# An antibody Fv against a helix-turn-helix domain from Microbacterium, swap by swap

The surface covered here is a compact one: a short stretch of helix, the loop that follows it, and one face of a later helix. It mixes greasy patches with acidic and basic side chains. The target is a helix-turn-helix domain-containing protein from Microbacterium, a family best known for binding DNA, and the binder is an antibody Fv. Structures and binding changes alike are computed, the latter by a model that scores predicted interfaces; nothing is measured.

Target sequence: MRPGVATSEVYLSPSQVCDLVPGMTVANLKDLRASGKGPAFCKPTGDSGKVTVYKQSDVIAWVERSRKSTTEQP

Starting Fv, the first reference: VH: EVQLVESGGGLVQPGGSLRLSCVASGLTISKYAMSWVRQAPGKGLEWVSAISPKGSLTYYSDSVKGRFTISRDSSMNTLYLQMDSLRVEDTAVYFCARQVQVEVGGFYKPLPDLEYWGQGTLVTVSS VL: QSVVTQPPSVSAAPGQKVTISCSGGSFNDKFSYVSWYQQLPGTAPKLLIYDDNQRASGIPDRFSGSKSGTSATLDITGLQTGDEADYYCGTGNLATRLYVFGGGTKLTVL

This is the structural model for those sequences.
């Protein structure tokens, strides 16, 4: 653990991930979890639990792995 | 034509409160993350706060955390900054800006870069 | 934690080139991104460069940005008197969602 680093890492619900990454839907995230192609996720209530959370940095890392040449954004 | 117009600035005493508004035209702000940035007279730019497109995620600089609250109203296409417990060092022109986003395979990657800055609204905190 | 440093001022004659540096940020971090802004006297800032080296819409190609591991630069070629302004770099981290501006550089066109 680095000294002086604030605990700024946040964990996101699927809906908050969709807020962070426009175009994403809760259904898309569920499909991505099932296929193993989405952001890393956690099951804090166990593998059969209903709760899924995502670490914010893992979501951004996943988007960055899909990076292609930047296109103009309106 | 995309425009952001800030308002709500004015003169207020230390310890007072003020709410800034940023009204957008030519864009739907609920599709974008938004930021407030301030500039004290004769000084450089200081990032203040950011909010996610739907408002479920908010972020603050250490200088304002606990005193300022960013929010948005999608129906009015308006961004807000509620400023409480104001201090003399909060004196600045306050700008709103839209954060850039880039399409990546059907999704939009949020970028922290700031575009379409408004003209700013002056907040003066003075006894 | 990053203090982002820019030279306080630079100057050059019309037609010449200037380079403005931005250093001290965590530019090696894969979640860090650099942007550049122009602020003409009495006006709001305007985005010049985003995503490290991409020109914003309407920005002529005589403005260019680059980022290396410990620094970023803005190059302005073919200087015009209308380029006289303050220039700021900004560095944002997508993992923390925090943002920091450099101190600004005043460009004088002689």
């Amino acid at each position: 653990m680095r000294p002086g680093v604030a605990t700024s890492e946040v964990y996101l619900s699927p809906s908050q991930v969709c807020d962070l990454v426009p175009g994403m839907t809760v259904a898309n995230l569920k499909d991505l979890r099932a296929s193993g192609k989405g952001p890393a996720f956690c099951k804090p209530t166990g593998d059969s639990g209903k709760v899924t959370v995502y670490k914010q940095s893992d979501v951004i890392a996943w988007v960055e792995r899909s990076r292609k040449s930047t296109t103009e954004q309106p | 034509e995309v425009q952001l117009v800030e308002s709500g600035g004015g003169l207020v005493q230390p310890g007072g409160s003020l709410r800034l508004s940023c009204v957008a035209s030519g864009l739907t702000i609920s599709k974008y993350a938004m930021s407030w940035v301030r500039q004290a007279p004769g000084k450089g730019l200081e990032w203040v706060s950011a909010i996610s497109p739907k408002g479920s995620l908010t972020y603050y600089s250490d200088s304002v955390k606990g005193r300022f609250t960013i929010s948005r109203d999608s129906s009015m296409n308006t961004l807000y900054l509620q400023m409480d417990s104001l201090r003399v060092e909060d004196t600045a022109v306050y700008f709103c800006a839209r954060q850039v986003q880039v399409e990546v395979g059907g999704f939009y990657k949020p970028l922290p870069d700031l575009e379409y800055w408004g003209q700013g609204t002056l907040v003066t905190v003075s006894s | 934690q990053s203090v982002v440093t820019q030279p306080p001022s630079v100057s050059a004659a019309p037609g010449q080139k200037v380079t403005i540096s931005c250093s001290g940020g965590s530019f090696n971090d894969k979640f860090s991104y650099v942007s550049w802004y122009q602020q003409l006297p009495g006006t709001a800032p305007k985005l010049l460069i985003y995503d490290d080296n991409q020109r914003a819409s309407g920005i002529p190609d005589r403005f260019s940005g680059s980022k290396s591991g410990t620094s970023a630069t803005l190059d302005i070629t073919g200087l015009q008197t209308g380029d006289e302004a303050d220039y700021y770099c900004g560095t944002g981290n997508l993992a923390t969602r925090l943002y920091v501006f450099g101190g600004g550089t005043k460009l004088t066109v002689l």

Binder residues carry the prefix H: or L:, and target residues have none. Numbers simply count along each chain, so they are not standard antibody numbering.

In the starting model, CDR-H2 gathers around D19. H:S52 and H:S56 hydrogen-bond to it, H:P53 and H:K54 lie against it, and H:L57 reaches L12, Q16 and L20. CDR-H3 covers the loop, with H:F107 against G23, M24 and W62 and H:Y108 at P22, while H:K109 pairs with E64. The light chain lies along the later helix, touching I60, A61, E64 and R67.

## H:Y59->L + L:Y33->L

The first candidate combines H:Y59->L in CDR-H2 with L:Y33->L in CDR-L1, and its predicted binding is far weaker. In the reference, H:Y59 hydrogen-bonds to Q56, and L:Y33 to E64 and R67. The model finds no reliable placement for either leucine, so there are no new contacts to read. A likely factor is that leucine's side chain cannot hydrogen-bond to these polar partners. The reference stays.

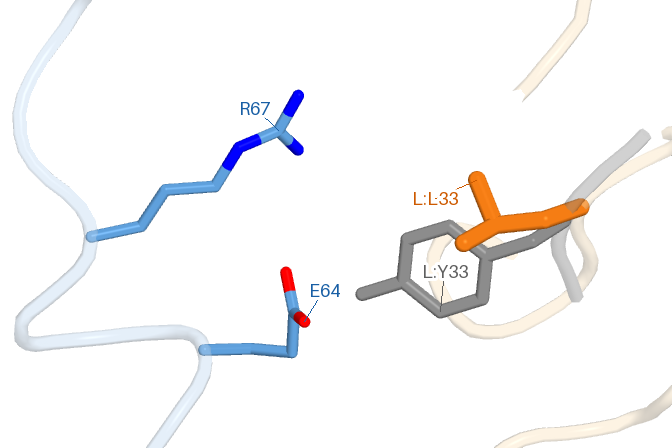
L:Y33->L in close-up, with the old side chain in gray, the new one in orange and target residues E64 and R67 in blue. Throughout, dashed lines are the polar contacts of just the one model drawn; some don't hold up in repeat predictions, and the text doesn't count them.

## H:P53->Y + L:Y33->K

H:P53->Y in CDR-H2 joins L:Y33->K in CDR-L1, and this candidate is favored by the calculation. H:P53 only lies against D19. H:Y53 also covers P22, its side chain hydrogen-bonds to the backbone of C18, and its own backbone hydrogen-bonds to D19. L:K33 gives up the tyrosine's hydrogen bonds and makes only light contact with E64. The broader reach of H:Y53 probably helps, though the pair cannot be split. Both swaps carry forward into the new reference.

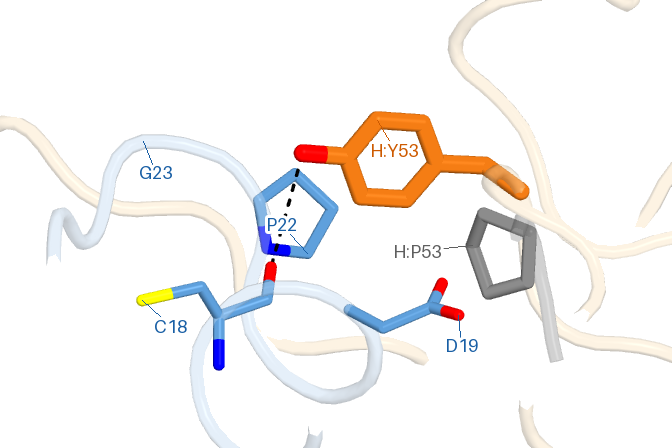
H:P53->Y in close-up, with target residues C18, D19, P22 and G23.

## H:F107->L + H:E115->D

With H:F107->L and H:E115->D, both in CDR-H3, computed binding is essentially unchanged. H:F107 sits against G23, M24 and W62; H:L107 keeps all of these and adds V21. Position 115 has no lasting target contact with either acid. The greasy pocket seems to accept an aliphatic side chain as readily as an aromatic one. The reference keeps H:F107 and H:E115.

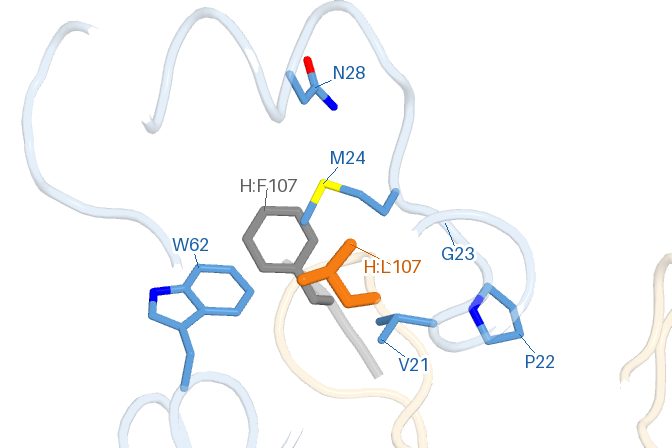
H:F107->L in close-up, with target residues V21, P22, G23, M24, N28 and W62.

## H:Y53->P + H:Y108->G

This candidate returns position 53 to proline, H:Y53->P, and adds H:Y108->G in CDR-H3. It is less likely to bind, by the model. H:P53 still touches D19 but loses P22 and the hydrogen bonds to C18 and D19. H:G108 keeps the backbone-to-backbone hydrogen bond with P22, yet has no side chain to cover that proline. Lost side-chain surface is a plausible cause, but the blame cannot be divided. The reference holds.

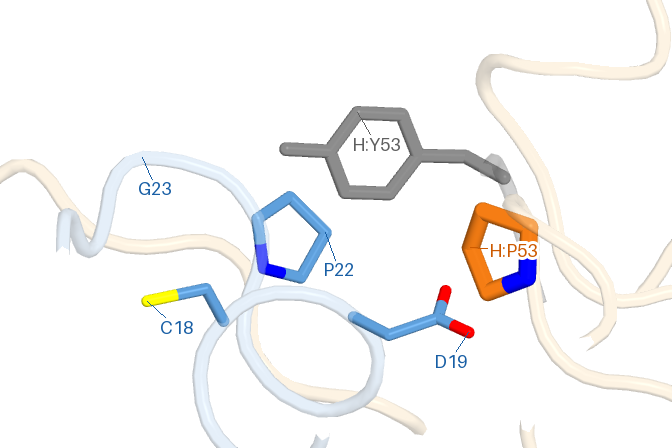
H:Y53->P in close-up, with target residues C18, D19, P22 and G23.

## H:Y108->G + L:K30->R

H:Y108->G returns, now beside L:K30->R in CDR-L1, and computed binding goes down again. As before, the glycine keeps its backbone bond to P22 and loses the side-chain contact. L:R30 merely grazes A61, where L:K30 has no steady contact. Elsewhere, L:L94 lets go of I60. The missing tyrosine side chain is the likelier culprit, since glycine also fell with a different partner, but neither candidate tests it alone. The reference is unchanged.

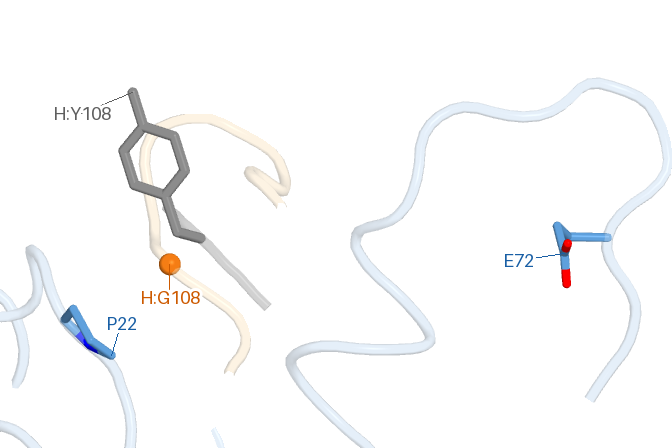
H:Y108->G in close-up, with target residues P22 and E72.

## H:Y53->K + H:G105->R

Pairing H:Y53->K in CDR-H2 with H:G105->R in CDR-H3 is expected to hurt. H:K53 keeps its backbone hydrogen bond to D19 and its contact with P22, but loses the side-chain bond to the C18 backbone and the packing against D19. H:R105 goes from no steady contact to a light brush with S66. Lysine's positive charge might seem apt beside D19, yet no salt bridge appears; losing the aromatic ring may matter more. H:Y53 and H:G105 stay in the reference.

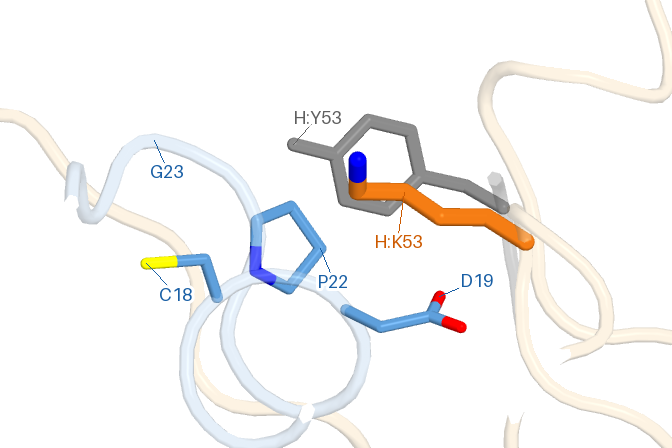
H:Y53->K in close-up, with target residues C18, D19, P22 and G23.

## H:A33->P + H:Y108->R

H:A33->P in CDR-H1 and H:Y108->R in CDR-H3 together give weaker predicted binding. The contacts do not say why. Position 33 has no steady target contact with either residue, and H:R108 preserves both the backbone hydrogen bond and the packing at P22. L:D51 even gains a salt bridge with R67, while H:K109 loses its packing on E64. Neither swap is kept.

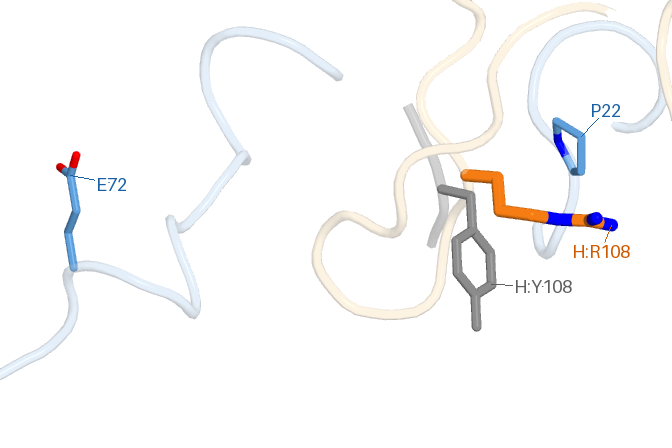
H:Y108->R in close-up, with target residues P22 and E72.

## H:L57->N + L:S57->G

The swaps are H:L57->N in CDR-H2 and L:S57->G in CDR-L2, and the candidate is strongly disfavored by the calculation. H:L57 rests on Q16 and L20, whereas L:S57 has no steady contact. With the swaps in place the model yields no trustworthy pose. Polar asparagine is probably a poor match for greasy L20. The reference remains as it was.

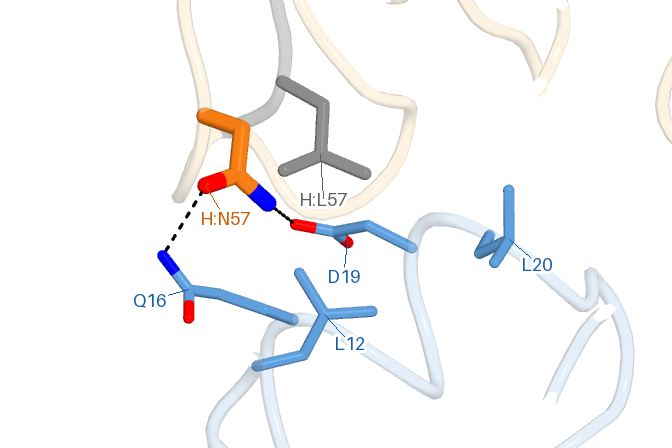
H:L57->N in close-up, with target residues L12, Q16, D19 and L20.

## H:K109->L + L:R97->Q

H:K109->L in CDR-H3 comes with L:R97->Q in CDR-L3, and predicted binding is stronger. H:K109 packs on V63 and E64 and forms a salt bridge with E64, but sits near the like charge of R67. H:L109 gives up the salt bridge and packs on V63, E64 and R67. L:R97 packs on L20; L:Q97 only skims L20, Q56 and I60. L:D51 now pairs with R67. Removing a positive charge from beside R67 is a reasonable explanation, with the share of each swap unknown. Both enter the new reference.

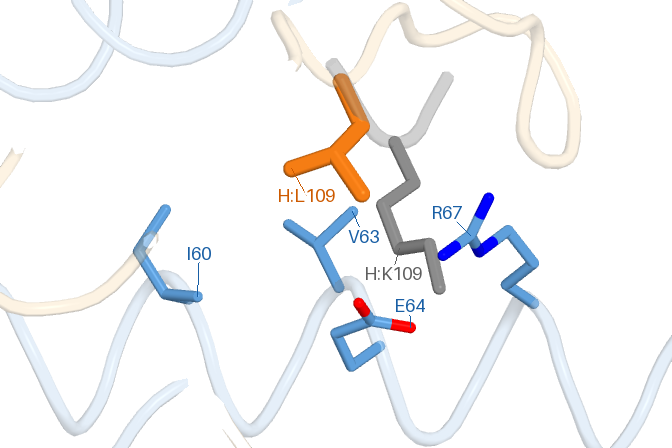
H:K109->L in close-up, with target residues I60, V63, E64 and R67.

## H:L57->M + L:D51->S

Next come H:L57->M in CDR-H2 and L:D51->S in CDR-L2, a candidate much less likely to bind, by the model. H:M57 actually spreads further than leucine, touching L12, Q16, D19 and L20. L:S51, however, has no charge with which to hold the salt bridge to R67, and only grazes it. That loss may be what counts, though the methionine is not cleared. The reference keeps H:L57 and L:D51.

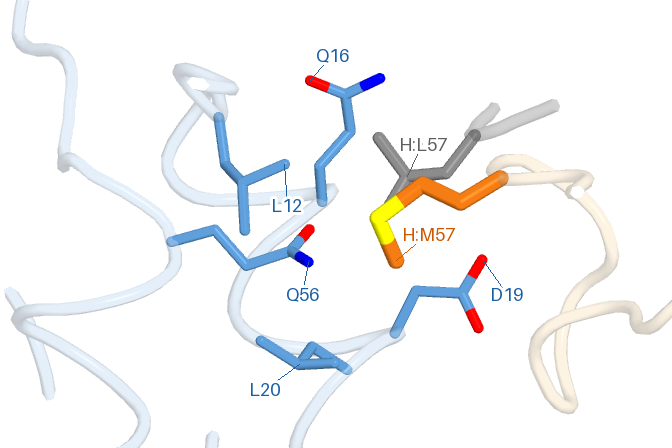
H:L57->M in close-up, with target residues L12, Q16, D19, L20 and Q56.

## H:A33->P + H:G105->E

H:A33->P reappears, this time with H:G105->E in CDR-H3, and computed binding holds level. Position 33 still has no steady target contact, and H:E105 only brushes T70. Swaps at the margin of the interface plausibly change little. The reference stands.

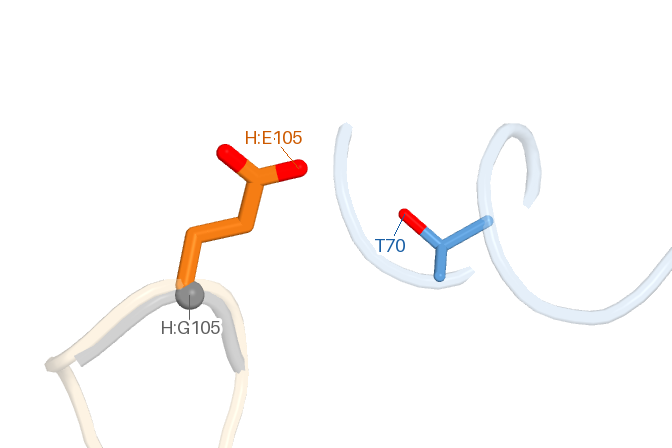
H:G105->E in close-up, with target residue T70.

## H:G105->E + L:S32->N

For H:G105->E with L:S32->N in CDR-L1, the calculation sees no real difference. H:E105 again grazes T70, and position 32 makes no steady contact before or after. H:Y59 adds packing on Q56, without a visible payoff. Nothing carries forward.

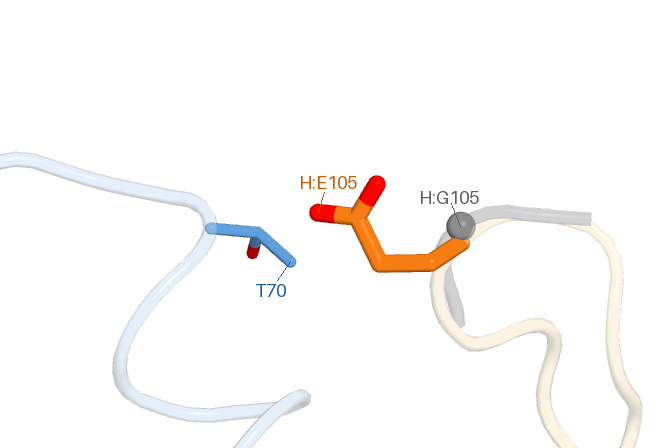
H:G105->E in close-up, with target residue T70.

## H:G105->E + H:Y108->R

Putting H:G105->E and H:Y108->R together in CDR-H3 leaves predicted binding about where it was. H:E105 lightly touches S66, and H:R108 keeps the tyrosine's backbone hydrogen bond and its packing on P22. Arginine's long side chain can apparently cover P22 here, although it sat in a weaker candidate with H:A33->P in the earlier reference. The current reference is retained.

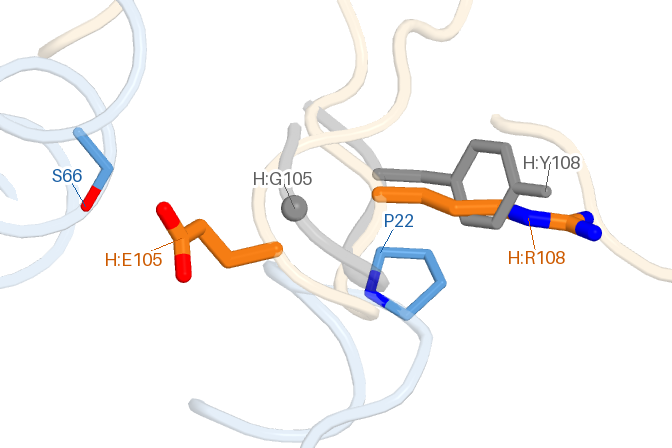
H:Y108->R and H:G105->E in close-up, with target residues P22 and S66.

## H:Y53->W + H:Q101->E

H:Y53->W in CDR-H2 and H:Q101->E in CDR-H3 make a candidate with weaker computed binding. The contacts offer no explanation. H:W53 keeps the tyrosine's packing on D19 and P22 and its backbone bond to D19, and its side chain hydrogen-bonds to the backbones of C18 and D19. Position 101 barely meets P22 with either residue. H:Y53 and H:Q101 remain.

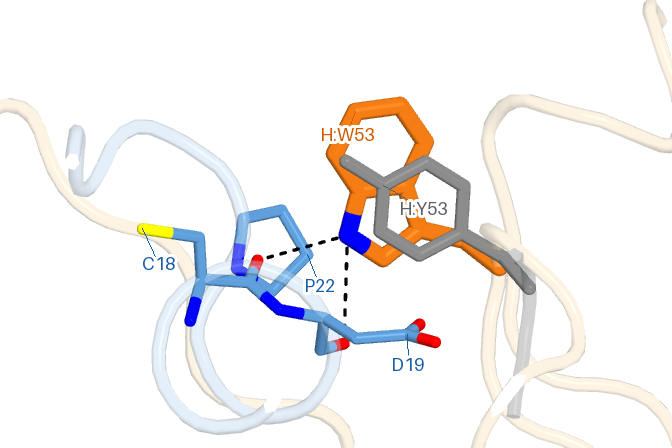
H:Y53->W in close-up, with target residues C18, D19 and P22.

## H:L109->A + H:P110->L

Neighboring swaps in CDR-H3, H:L109->A and H:P110->L, are expected to hurt badly. H:L109 packs on V63, E64 and R67, while H:A109 just skims V63 and R67. H:L110 still packs on P22, as the proline does. Alanine is probably too small to fill the leucine's place, though H:P110->L may contribute. The reference is untouched.

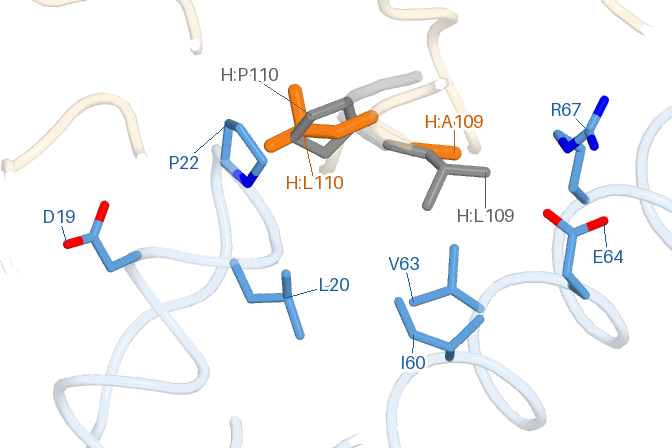
H:L109->A and H:P110->L in close-up, with target residues D19, L20, P22, I60, V63, E64 and R67.

## H:S52->K + H:S56->R

With H:S52->K and H:S56->R, both in CDR-H2, the candidate is disfavored by the calculation. Each serine side chain hydrogen-bonds to D19, and neither replacement does. H:K52 still packs on D19; H:R56 packs on S15 and D19 and keeps its backbone bond. H:G55 loses its own backbone bond to D19. These bulky side chains may fit poorly where small serines sit, despite a charge opposite to that of D19. The serines stay.

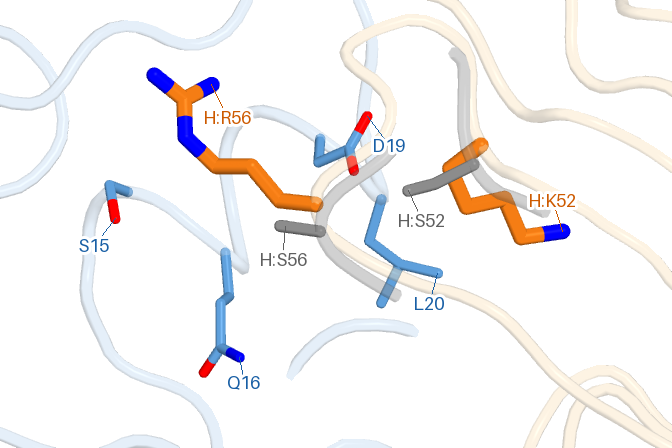
H:S56->R and H:S52->K in close-up, with target residues S15, Q16, D19 and L20.

## The best design overall

The last reference is the overall best: the starting Fv with H:P53->Y, L:Y33->K, H:K109->L and L:R97->Q. Its predicted binding is far stronger than the start's, on a modelled interface of moderate confidence. In that model L:K33 forms a salt bridge with E64, though it also lies near the like charge of R67.

Final Fv: VH: EVQLVESGGGLVQPGGSLRLSCVASGLTISKYAMSWVRQAPGKGLEWVSAISYKGSLTYYSDSVKGRFTISRDSSMNTLYLQMDSLRVEDTAVYFCARQVQVEVGGFYLPLPDLEYWGQGTLVTVSS VL: QSVVTQPPSVSAAPGQKVTISCSGGSFNDKFSKVSWYQQLPGTAPKLLIYDDNQRASGIPDRFSGSKSGTSATLDITGLQTGDEADYYCGTGNLATQLYVFGGGTKLTVL

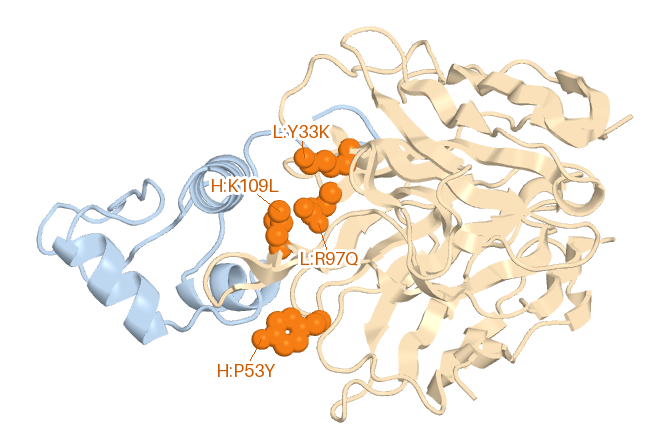
The whole final complex, target in pale blue and binder in pale orange, with the side chains that differ from the start as orange spheres.

## What this target wants from a binder

Around D19, the predictions favor a close-fitting CDR-H2: small serines at H:52 and H:56, and tyrosine at H:53, where proline, lysine and tryptophan all sit in weaker candidates. H:57 is best left as leucine facing Q16 and L20, since asparagine and methionine each appear in a steep predicted loss, though never alone.

At the loop, H:107 wants a greasy side chain, phenylalanine or leucine. H:108 wants one that covers P22; glycine does poorly in each pairing, while arginine gives mixed results.

On the later helix, leucine at H:109 suits V63 and the neighboring R67 better than lysine or alanine, as far as paired swaps can show. An acid at L:51 can pair with R67, and lysine at L:33 can pair with E64. Leucine at L:33 is best avoided, as is leucine at H:59, where tyrosine hydrogen-bonds to Q56; those were only tested together. H:105 lies at the edge, and glutamate there changes little.